# Antibody Fv mutations against a VapC family toxin

Target, a type II toxin-antitoxin system VapC family toxin: MTVLVDSWCWIEYFIDGKAAAAIEKYLNEGMVFISVINLAEVYKFAILNKSEADADKMVRWMLANSFVIPVDATIALNAAKFNAKQKLGLGDSLIYESAKAHKLKLVTGDPGFKGMRDVEYLGR

Starting Fv, numbered sequentially along each chain: VH: EVQLVESGGGVVQPGRSLRLSCAASGFTFNKVRMHWVRQAPGRGLEWVAVIQAGPELDHYVDSVKGRFTISRDNSKNTLYLQMNSLRAEDTAVYFCASSSLSGSNPLQYWGQGTLVTVSS VL: DIQMTQSPSSLSASVGDRVTITCRASQSIDDRLNWYQQKPGKAPNLLIFAASNLHSGVPSRFSGSGSGTEFTLTISSLQPEDFAAYYCLQNDNYPRTFGQGTRLEIK

Backbone model:
């Protein structure tokens, strides 16, 4: 099972939220990908809500347990076009287009992605 | 058979420190969340702290933040609670407990508890 | 923090009685509520998880119900071994919080 796991999911995993079990299943049974945008978003969350020491632990663990997709020029330009047409912010558009470029299902609970093609929505 | 065995309790004066241990067996220790729960004599249960299985992130009840540190040594299948600046209200039986990594699973396995008494 | 209000705090009953204990959460916790039984000098034992699921080995006279903010533990026909303390625990958020407990005593 090959997926791109969004920042919402990582945060749920680290705070031991309702979706943590579903994310553990992907980590144990599949191949997990992230965007560099996901690293930035999780690190920022942890600095604001916990500590820099915890932020380092969280990101180090993500890097050890996932494959990182860089943002190349093709992904960047496709995300800019998508952002211009849609209500998603640029960061979310970069994540979505990264998943699309690598033919990955995007796993998220961010309401902005609900109902989008090739998205597994774990939110309410 | 799952076993959790606490040790390190005792009688100490306020302001002093103790370190509790919980030896675990019968399950894959590095795959479970580990918790401390305490119970003051004649009182109800109070959740104290957790350490997660993946990244070793921790959470605490407010009354112990900055004083207590939960930790684990996965190579020894052992959970720890370092208790500093002890107060009389920390007097309790301390239980270790585990919860599964799957779903919203409860505190399923418990140790027998170890008594900590903080008095002058 | 999520406050758990458990009632009653103590209860006297006879063998064979139907007993109901309630917990109320200060905010919705969906079904993320567990029930525990504790006998004197012993660790708690899990009875019910996810509001209504009976833990392995727990007698069928125990049942749980509720979701959101209101939860109930019912013992349909009280047995001598059921005289104990009972606690609810929410596991929706950290810190985890227990209800204050219900002491069930023989009348």
């Amino acid at each position: 099972m090959t997926v791109l796991v969004d920042s919402w999911c990582w945060i749920e995993y680290f705070i031991d939220g309702k979706a943590a079990a579903a994310i553990e299943k992907y980590l144990n049974e599949g191949m997990v990908f992230i965007s560099v945008i996901n690293l930035a978003e999780v690190y920022k969350f942890a600095i604001l809500n916990k500590s820099e020491a915890d932020a380092d632990k969280m990101v180090r663990w993500m890097l050890a347990n996932s494959f990182v997709i860089p943002v190349d020029a093709t992904i960047a330009l496709n995300a800019a076009k998508f952002n211009a047409k849609q209500k998603l912010g640029l960061g979310d558009s970069l994540i979505y287009e990264s998943a699309k470029a690598h033919k990955l299902k995007l796993v998220t609970g961010d309401p902005g992605f609900k109902g989008m093609r090739d998205v597994e929505y774990l939110g309410r | 058979e799952v076993q959790l065995v606490e040790s390190g309790g005792g009688v100490v004066q306020p302001g002093r420190s103790l370190r509790l241990s919980c030896a675990a067996s019968g399950f894959t220790f590095n795959k479970v969340r580990m918790h401390w729960v305490r119970q003051a004599p004649g009182r109800g249960l109070e959740w104290v702290a957790v350490i997660q299985a993946g990244p070793e992130l921790d959470h605490y009840v407010d009354s112990v933040k900055g004083r207590f540190t939960i930790s684990r040594d996965n190579s020894k299948n052992t959970l720890y609670l370092q208790m500093n600046s002890l107060r009389a209200e920390d007097t309790a039986v301390y239980f270790c407990a585990s919860s599964s990594l799957s779903g919203s699973n409860p505190l399923q396995y418990w140790g027998q508890g170890t008594l900590v008494t903080v008095s002058s | 923090d999520i406050q758990m209000t458990q009632s009653p705090s103590s209860l006297s009953a006879s063998v064979g009685d139907r007993v109901t204990i309630t917990c109320r959460a200060s905010q919705s916790i969906d079904d993320r509520l567990n029930w525990y039984q504790q006998k004197p000098g012993k660790a708690p034992n899990l009875l019910i998880f996810a509001a209504s699921n009976l833990h392995s080995g727990v007698p069928s006279r125990f049942s749980g119900s509720g979701s959101g903010t209101e939860f109930t533990l019912t013992i349909s026909s009280l047995q001598p071994e059921d005289f104990a303390a009972y606690y609810c625990l929410q596991n929706d958020n950290y810190p985890r919080t227990f209800g204050q407990g219900t002491r069930l005593e023989i009348k």

Every structure here was computed, and every binding verdict was drawn from those models rather than measured.

## Step 1: leucine in place of heavy Gln52, isoleucine in place of heavy Leu57, leucine in place of light Asp92

In CDR-H2, Gln52 hydrogen-bonded to the backbone of target Phe14, and Leu57 lay against target Phe14, Asp54, Lys57 and Met58. In CDR-L3, Asp92 formed a salt bridge with target Lys18.

The triple mutant was predicted to perform better than the starting design and became the running best. Leu52 rested on target Phe14 and Asp16, Ile57 kept Lys57 and Met58, and Leu92 had no steady partner. Covering the phenylalanine with a nonpolar side chain may have helped, though no mutation was tested alone.

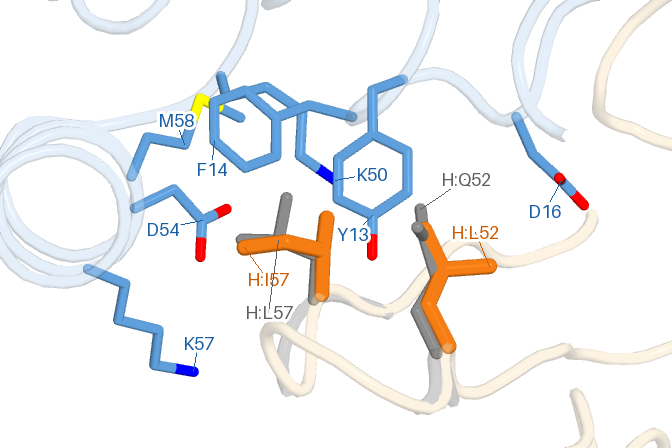
Leucine in place of heavy Gln52 and isoleucine in place of heavy Leu57, with old side chains gray, new ones orange, and target residues including Phe14, Asp16 and Met58 blue. In every panel, a dashed line is a polar contact in that particular model; the text goes by what most predictions agree on, which may be fewer bonds.

## Step 2: glutamate in place of heavy Gln108

Gln108, in CDR-H3, made no lasting target contact.

The prediction came out equivalent to the running best, which was kept. Glu108 also stayed clear of the target, probably leaving its charge little to act on. Elsewhere, heavy Asp58 gained a salt bridge to target Lys50 and light Tyr94 reached target Ile15, while light Arg32 lost target Lys18.

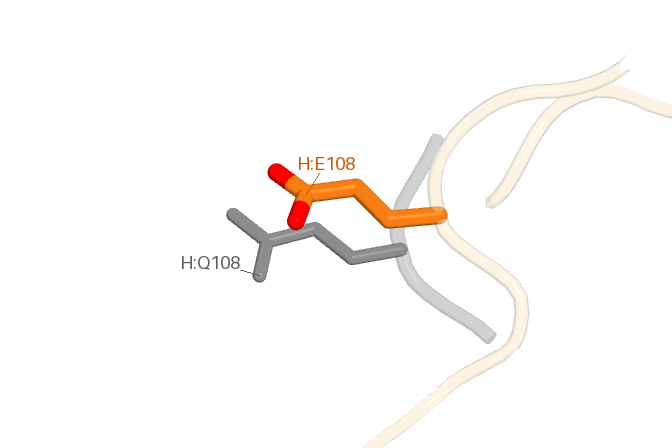
Glutamate in place of heavy Gln108, with no target residue near enough to draw.

## Step 3: leucine in place of heavy Pro55, histidine in place of heavy Ile57, asparagine in place of light Tyr94

In CDR-H2, Pro55 sat against target Phe14 and Trp61, and Ile57 against target Lys57 and Met58. Tyr94, in CDR-L3, touched and hydrogen-bonded to target Asp16.

These mutations left the predicted hold on the target far looser than the running best's. No reliable placement emerged. Three contacts had changed together, so none could be singled out.

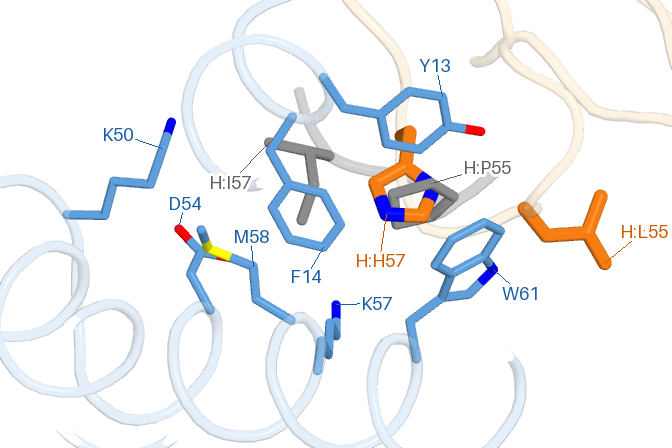
Leucine in place of heavy Pro55 and histidine in place of heavy Ile57, near target Phe14, Met58 and Trp61.

## Step 4: glutamine in place of heavy His59, tryptophan in place of light Asp30, methionine in place of light Arg32

His59, in CDR-H2, touched target Lys50. In CDR-L1, Asp30 paired with the charge of target Lys18, while Arg32 lay along that lysine and hydrogen-bonded to its backbone.

The variant was predicted to be a far worse binder than the running best, and its position on the target was uncertain. Removing both polar partners of Lys18 may have contributed.

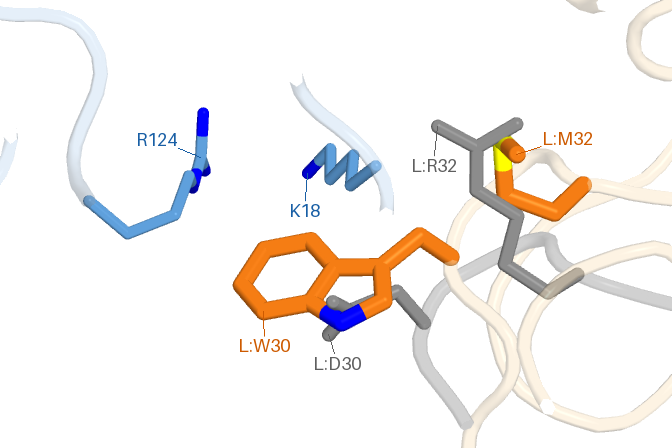
Tryptophan in place of light Asp30 and methionine in place of light Arg32, near target Lys18 and Arg124.

## Step 5: phenylalanine in place of heavy Leu107, arginine in place of light Asn93

Neither Leu107 in CDR-H3 nor Asn93 in CDR-L3 steadily touched the target.

The predicted verdict was stabilizing for binding, and this pair joined the running best. Neither new residue made steady contact. However, heavy His59 gained a hydrogen bond to the backbone of target Phe14 and light Tyr94 reached target Ile15, while light Arg32 lost its hydrogen bond to target Lys18. The benefit was presumably indirect, perhaps through loop positioning.

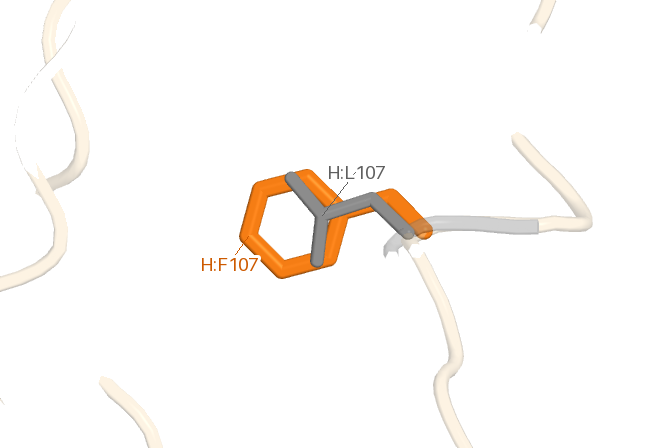
Phenylalanine in place of heavy Leu107, with no target residue in drawing range.

## Step 6: isoleucine in place of heavy Pro55, valine in place of heavy Leu101, aspartate in place of heavy Gln108

Pro55 nestled against target Tyr13, Phe14 and Trp61. In CDR-H3, Leu101 covered target Ala20, Ala21 and Glu24, while Gln108 had no regular partner.

Against the target, this form was predicted to perform far worse than the running best. The model could not place it with confidence. Isoleucine lacks proline's backbone constraint and valine has less reach than leucine, and either might have mattered.

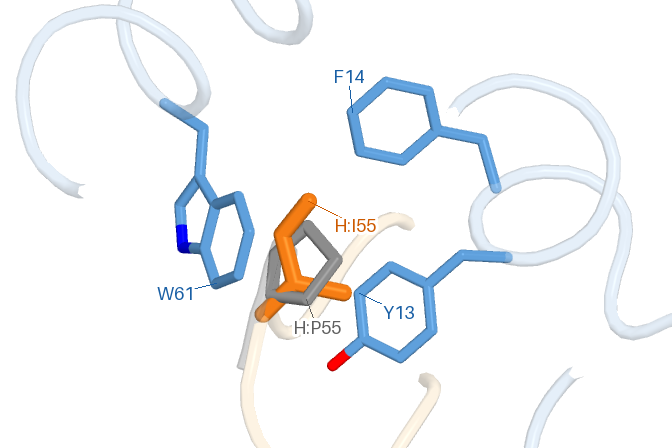
Isoleucine in place of heavy Pro55, beside target Tyr13, Phe14 and Trp61.

## Step 7: glycine in place of heavy Ala53

Ala53 lay in CDR-H2, next to Leu52, without a steady target contact.

The computed comparison with the running best came out better, and Gly53 was carried forward. It made no steady contact either, so contacts did not explain the gain. Glycine allows backbone angles that alanine disfavors, which may have eased the loop's fit.

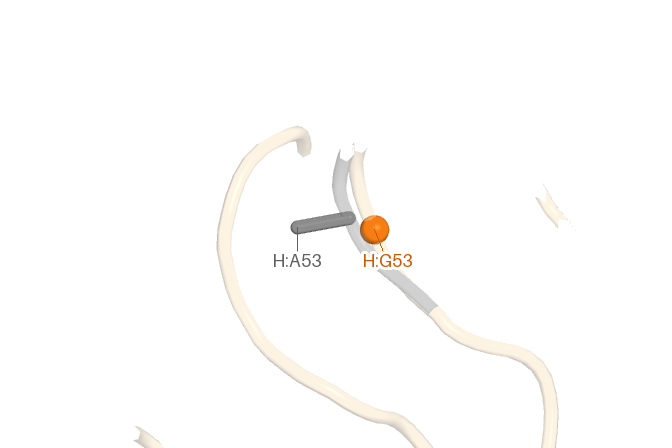
Glycine in place of heavy Ala53, with no target residue close enough to show.

## Step 8: proline in place of heavy Arg33, aspartate in place of heavy Glu56, lysine in place of light Asp30

Arg33, in CDR-H1, formed salt bridges with target Asp16 and Glu24. The backbone of Glu56, in CDR-H2, hydrogen-bonded to target Lys57. Asp30 paired with target Lys18 and Arg124.

The modelled hold became far looser than that of the running best, and no dependable complex was found. Charge offered a plausible reason: proline could not pair with the acids, and lysine put a positive charge where two basic residues had been bound.

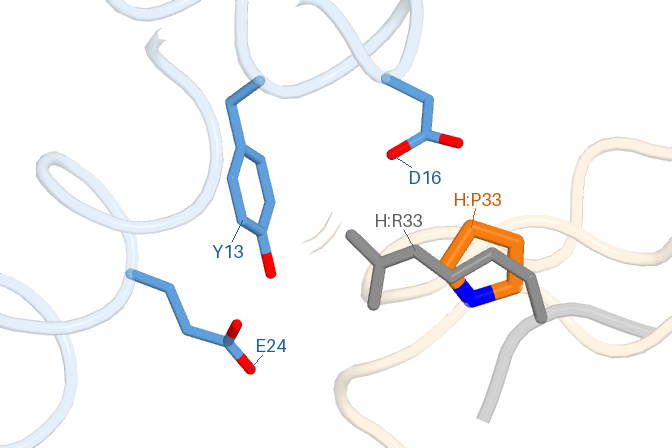
Proline in place of heavy Arg33, near target Tyr13, Asp16 and Glu24.

## Step 9: lysine in place of heavy Arg33

Arg33 lay against target Asp16 and bridged both it and Glu24.

The lysine form was predicted to bind far worse than the running best. Lys33 kept Asp16 but lost Glu24. Heavy Glu56, His59 and Leu101 also lost contacts with target Lys57, Ile15 and Ala20, respectively. Positive charge alone seemed insufficient, probably because arginine's broad guanidinium group could span two carboxylates more readily than lysine's single amine.

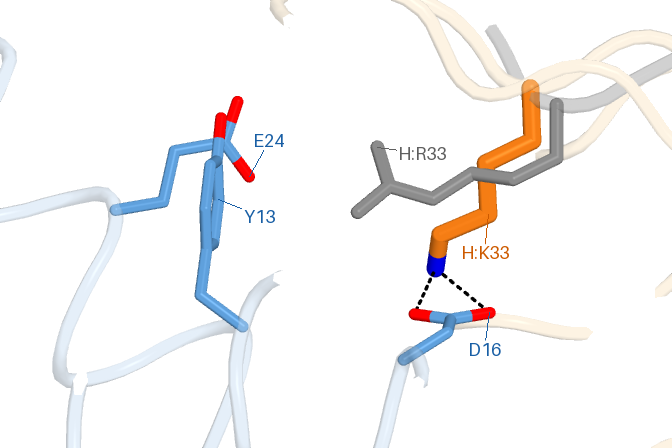
Lysine in place of heavy Arg33, near target Tyr13, Asp16 and Glu24.

## Step 10: isoleucine in place of heavy Pro55, valine in place of heavy Leu101

Pro55 still met target Tyr13, Phe14 and Trp61, and Leu101 still covered target Ala20, Ala21 and Glu24.

The pair was computed to be strongly destabilizing for binding relative to the running best, with no trustworthy placement. Step 6 had therefore probably not needed Asp108 to fare poorly, although positions 55 and 101 remained unseparated.

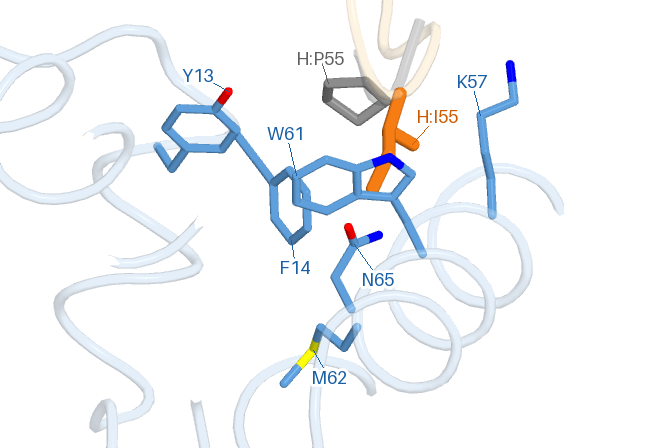
Isoleucine in place of heavy Pro55, with the designs superposed, near target Tyr13, Phe14 and Trp61.

## Step 11: leucine in place of heavy Ile57, serine in place of heavy Pro106

Ile57 contacted target Phe14, Lys57 and Met58. Pro106, in CDR-H3, had no consistent partner.

This form was predicted to perform far worse than the running best and could not be positioned reliably. Leucine had fitted position 57 in the starting design, so the cause may have been a loosened CDR-H3, or leucine suiting the altered CDR-H2 less well.

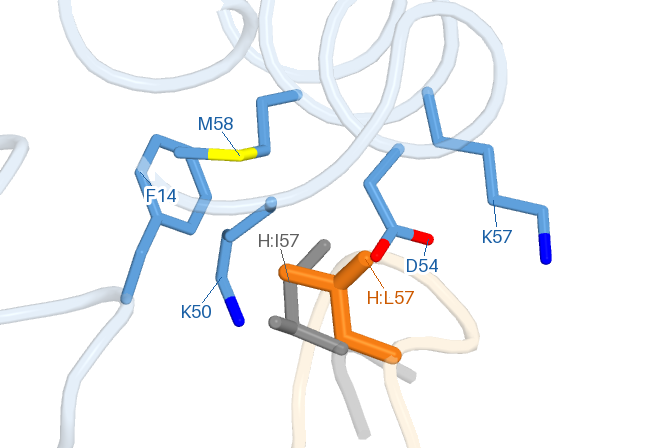
Leucine in place of heavy Ile57, near target Phe14, Lys57 and Met58.

## Step 12: arginine in place of heavy Glu56

Glu56 engaged target Lys57 through a backbone hydrogen bond.

The prediction was far worse than for the running best. The Fv shifted, and Arg56 lay against target Tyr13 and Phe14, hydrogen-bonded to the Tyr13 backbone, and formed salt bridges with Asp16 and Glu24. Heavy Leu52 and Ile57 lost their packing against Phe14, and Pro55 left Tyr13, although Ile57 gained a backbone hydrogen bond to Phe14. The target's acids had apparently drawn in the arginine at the expense of the nonpolar fit.

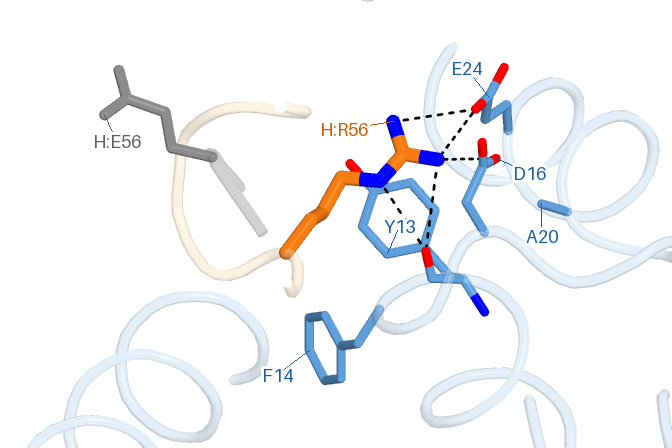
Arginine in place of heavy Glu56, with the designs superposed, near target Tyr13, Phe14, Asp16 and Glu24.

## Step 13: alanine in place of heavy Ile57, arginine in place of light Asp30, lysine in place of light Arg96

Ile57 rested against target Phe14, Lys57 and Met58, and Asp30 paired with target Lys18 and Arg124. Arg96, in CDR-L3, formed a salt bridge with target Asp16.

The predicted hold was far looser than the running best's, and the binding geometry was unresolved. Lost nonpolar bulk, charge repulsion or a poorer salt bridge could each have contributed.

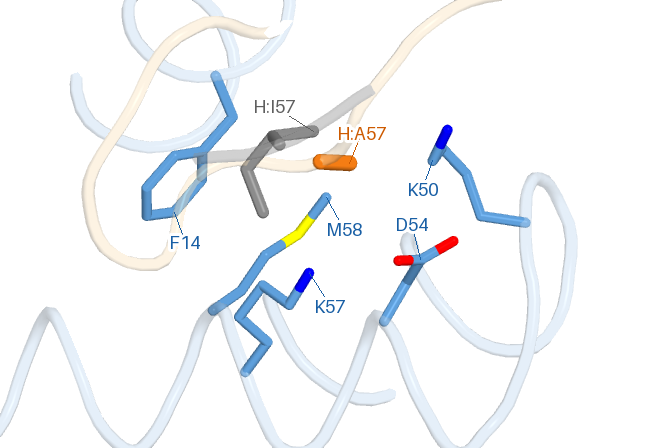
Alanine in place of heavy Ile57, with the designs superposed, near target Phe14, Lys57 and Met58.

## Step 14: methionine in place of heavy Gly54, histidine in place of light Asp30, leucine in place of light Arg32

Gly54, in CDR-H2, only grazed target Trp61. Asp30 bridged target Lys18 and Arg124, and Arg32 lay along Lys18.

The variant was predicted to be a far worse binder than the running best, with no credible placement. Methionine may have strained the loop, and histidine could not supply aspartate's negative charge.

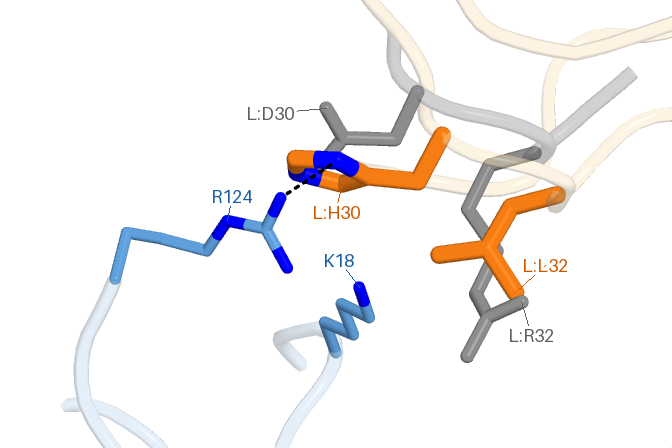
Histidine in place of light Asp30 and leucine in place of light Arg32, near target Lys18 and Arg124.

## Step 15: asparagine in place of heavy Gly54, tyrosine in place of light Arg32

Gly54 brushed target Trp61, and Arg32 flanked target Lys18.

The computed verdict against the running best was strongly destabilizing. Asn54 lay against Trp61 and hydrogen-bonded to it, and its backbone bonded to target Tyr13. Tyr32 kept Lys18. However, heavy Arg33 lost target Glu24, and heavy Leu52 and Ile57 lost target Phe14. Those losses seemed to outweigh the added bonds.

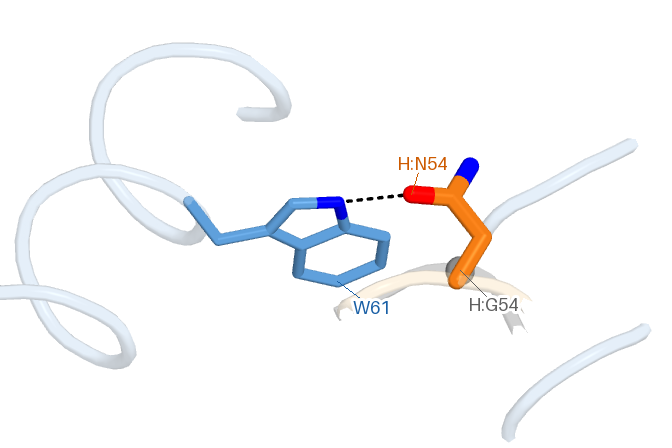
Asparagine in place of heavy Gly54, beside target Trp61.

## Step 16: glycine in place of heavy Asp58, aspartate in place of heavy Asn105, leucine in place of light Arg32

Asp58, in CDR-H2, held target Lys50 by a salt bridge and a backbone hydrogen bond, but sat near the like-charged target Asp54. Asn105, in CDR-H3, hydrogen-bonded to target Asp16. Arg32 touched target Lys18.

This form was predicted to perform worse than the running best. Gly58 kept only the backbone bond, Asp105 and Leu32 had no steady partners, and heavy Glu56, Ile57 and Leu101 each lost a contact. Relieving one repulsion apparently did not repay these losses, and Asp105 may have introduced another with Asp16.

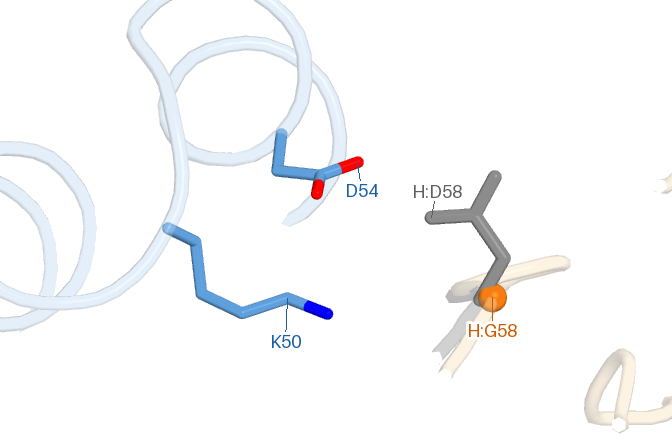
Glycine in place of heavy Asp58, near target Lys50 and Asp54.

## Step 17: serine in place of heavy Lys31, arginine in place of heavy Glu56, arginine in place of heavy Asn105

Lys31, in CDR-H1, had no steady partner. The Glu56 backbone bonded to target Lys57, and Asn105 to target Asp16.

The computed result was far worse than the running best. Ser31 and Arg105 made no lasting contact, while Arg56 reached target Tyr13, Phe14 and Asp16. The Fv shifted and lost the same aromatic packing as in step 12, suggesting that Arg56 was again largely responsible.

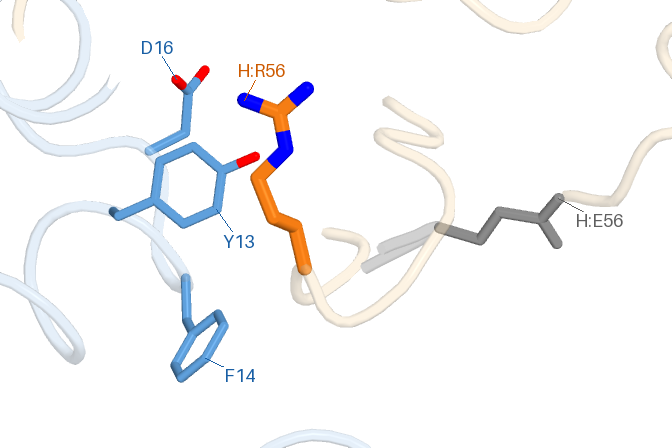
Arginine in place of heavy Glu56, with the designs superposed, near target Tyr13, Phe14 and Asp16.

## The overall best design

The step 7 design finished best, carrying heavy Leu52, Gly53, Ile57 and Phe107 with light Leu92 and Arg93. It was predicted to bind far better than the start, with moderate confidence in the interface.

Final sequence: VH: EVQLVESGGGVVQPGRSLRLSCAASGFTFNKVRMHWVRQAPGRGLEWVAVILGGPEIDHYVDSVKGRFTISRDNSKNTLYLQMNSLRAEDTAVYFCASSSLSGSNPFQYWGQGTLVTVSS VL: DIQMTQSPSSLSASVGDRVTITCRASQSIDDRLNWYQQKPGKAPNLLIFAASNLHSGVPSRFSGSGSGTEFTLTISSLQPEDFAAYYCLQNLRYPRTFGQGTRLEIK

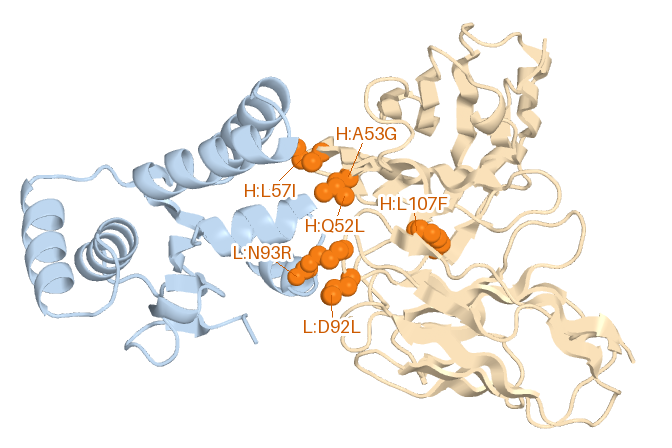
The final complex, with the target pale blue, the Fv pale orange, and side chains differing from the start as orange spheres.

## What the predictions favored for this target

On the target's helices, the predictions favored compact nonpolar side chains: heavy Leu52, Pro55 and Ile57 around Tyr13, Phe14, Met58 and Trp61, and heavy Leu101 over Ala20 and Ala21. Glycine at heavy 53 helped without steady contact.

The charged sites favored complementary partners. Heavy Arg33 spanned target Asp16 and Glu24, while heavy Asn105 and light Tyr94 and Arg96 also engaged Asp16. Light Asp30 faced target Lys18 and Arg124, and heavy Asp58 faced target Lys50.

The clearest mutations to avoid were lysine at heavy 33 and arginine at heavy 56, each tested alone. Replacing heavy Gly54 or Pro55, or light Asp30 or Arg32, was also disfavored, though only in combinations. New polar bonds did not improve predicted binding when they came with lost packing around target Phe14.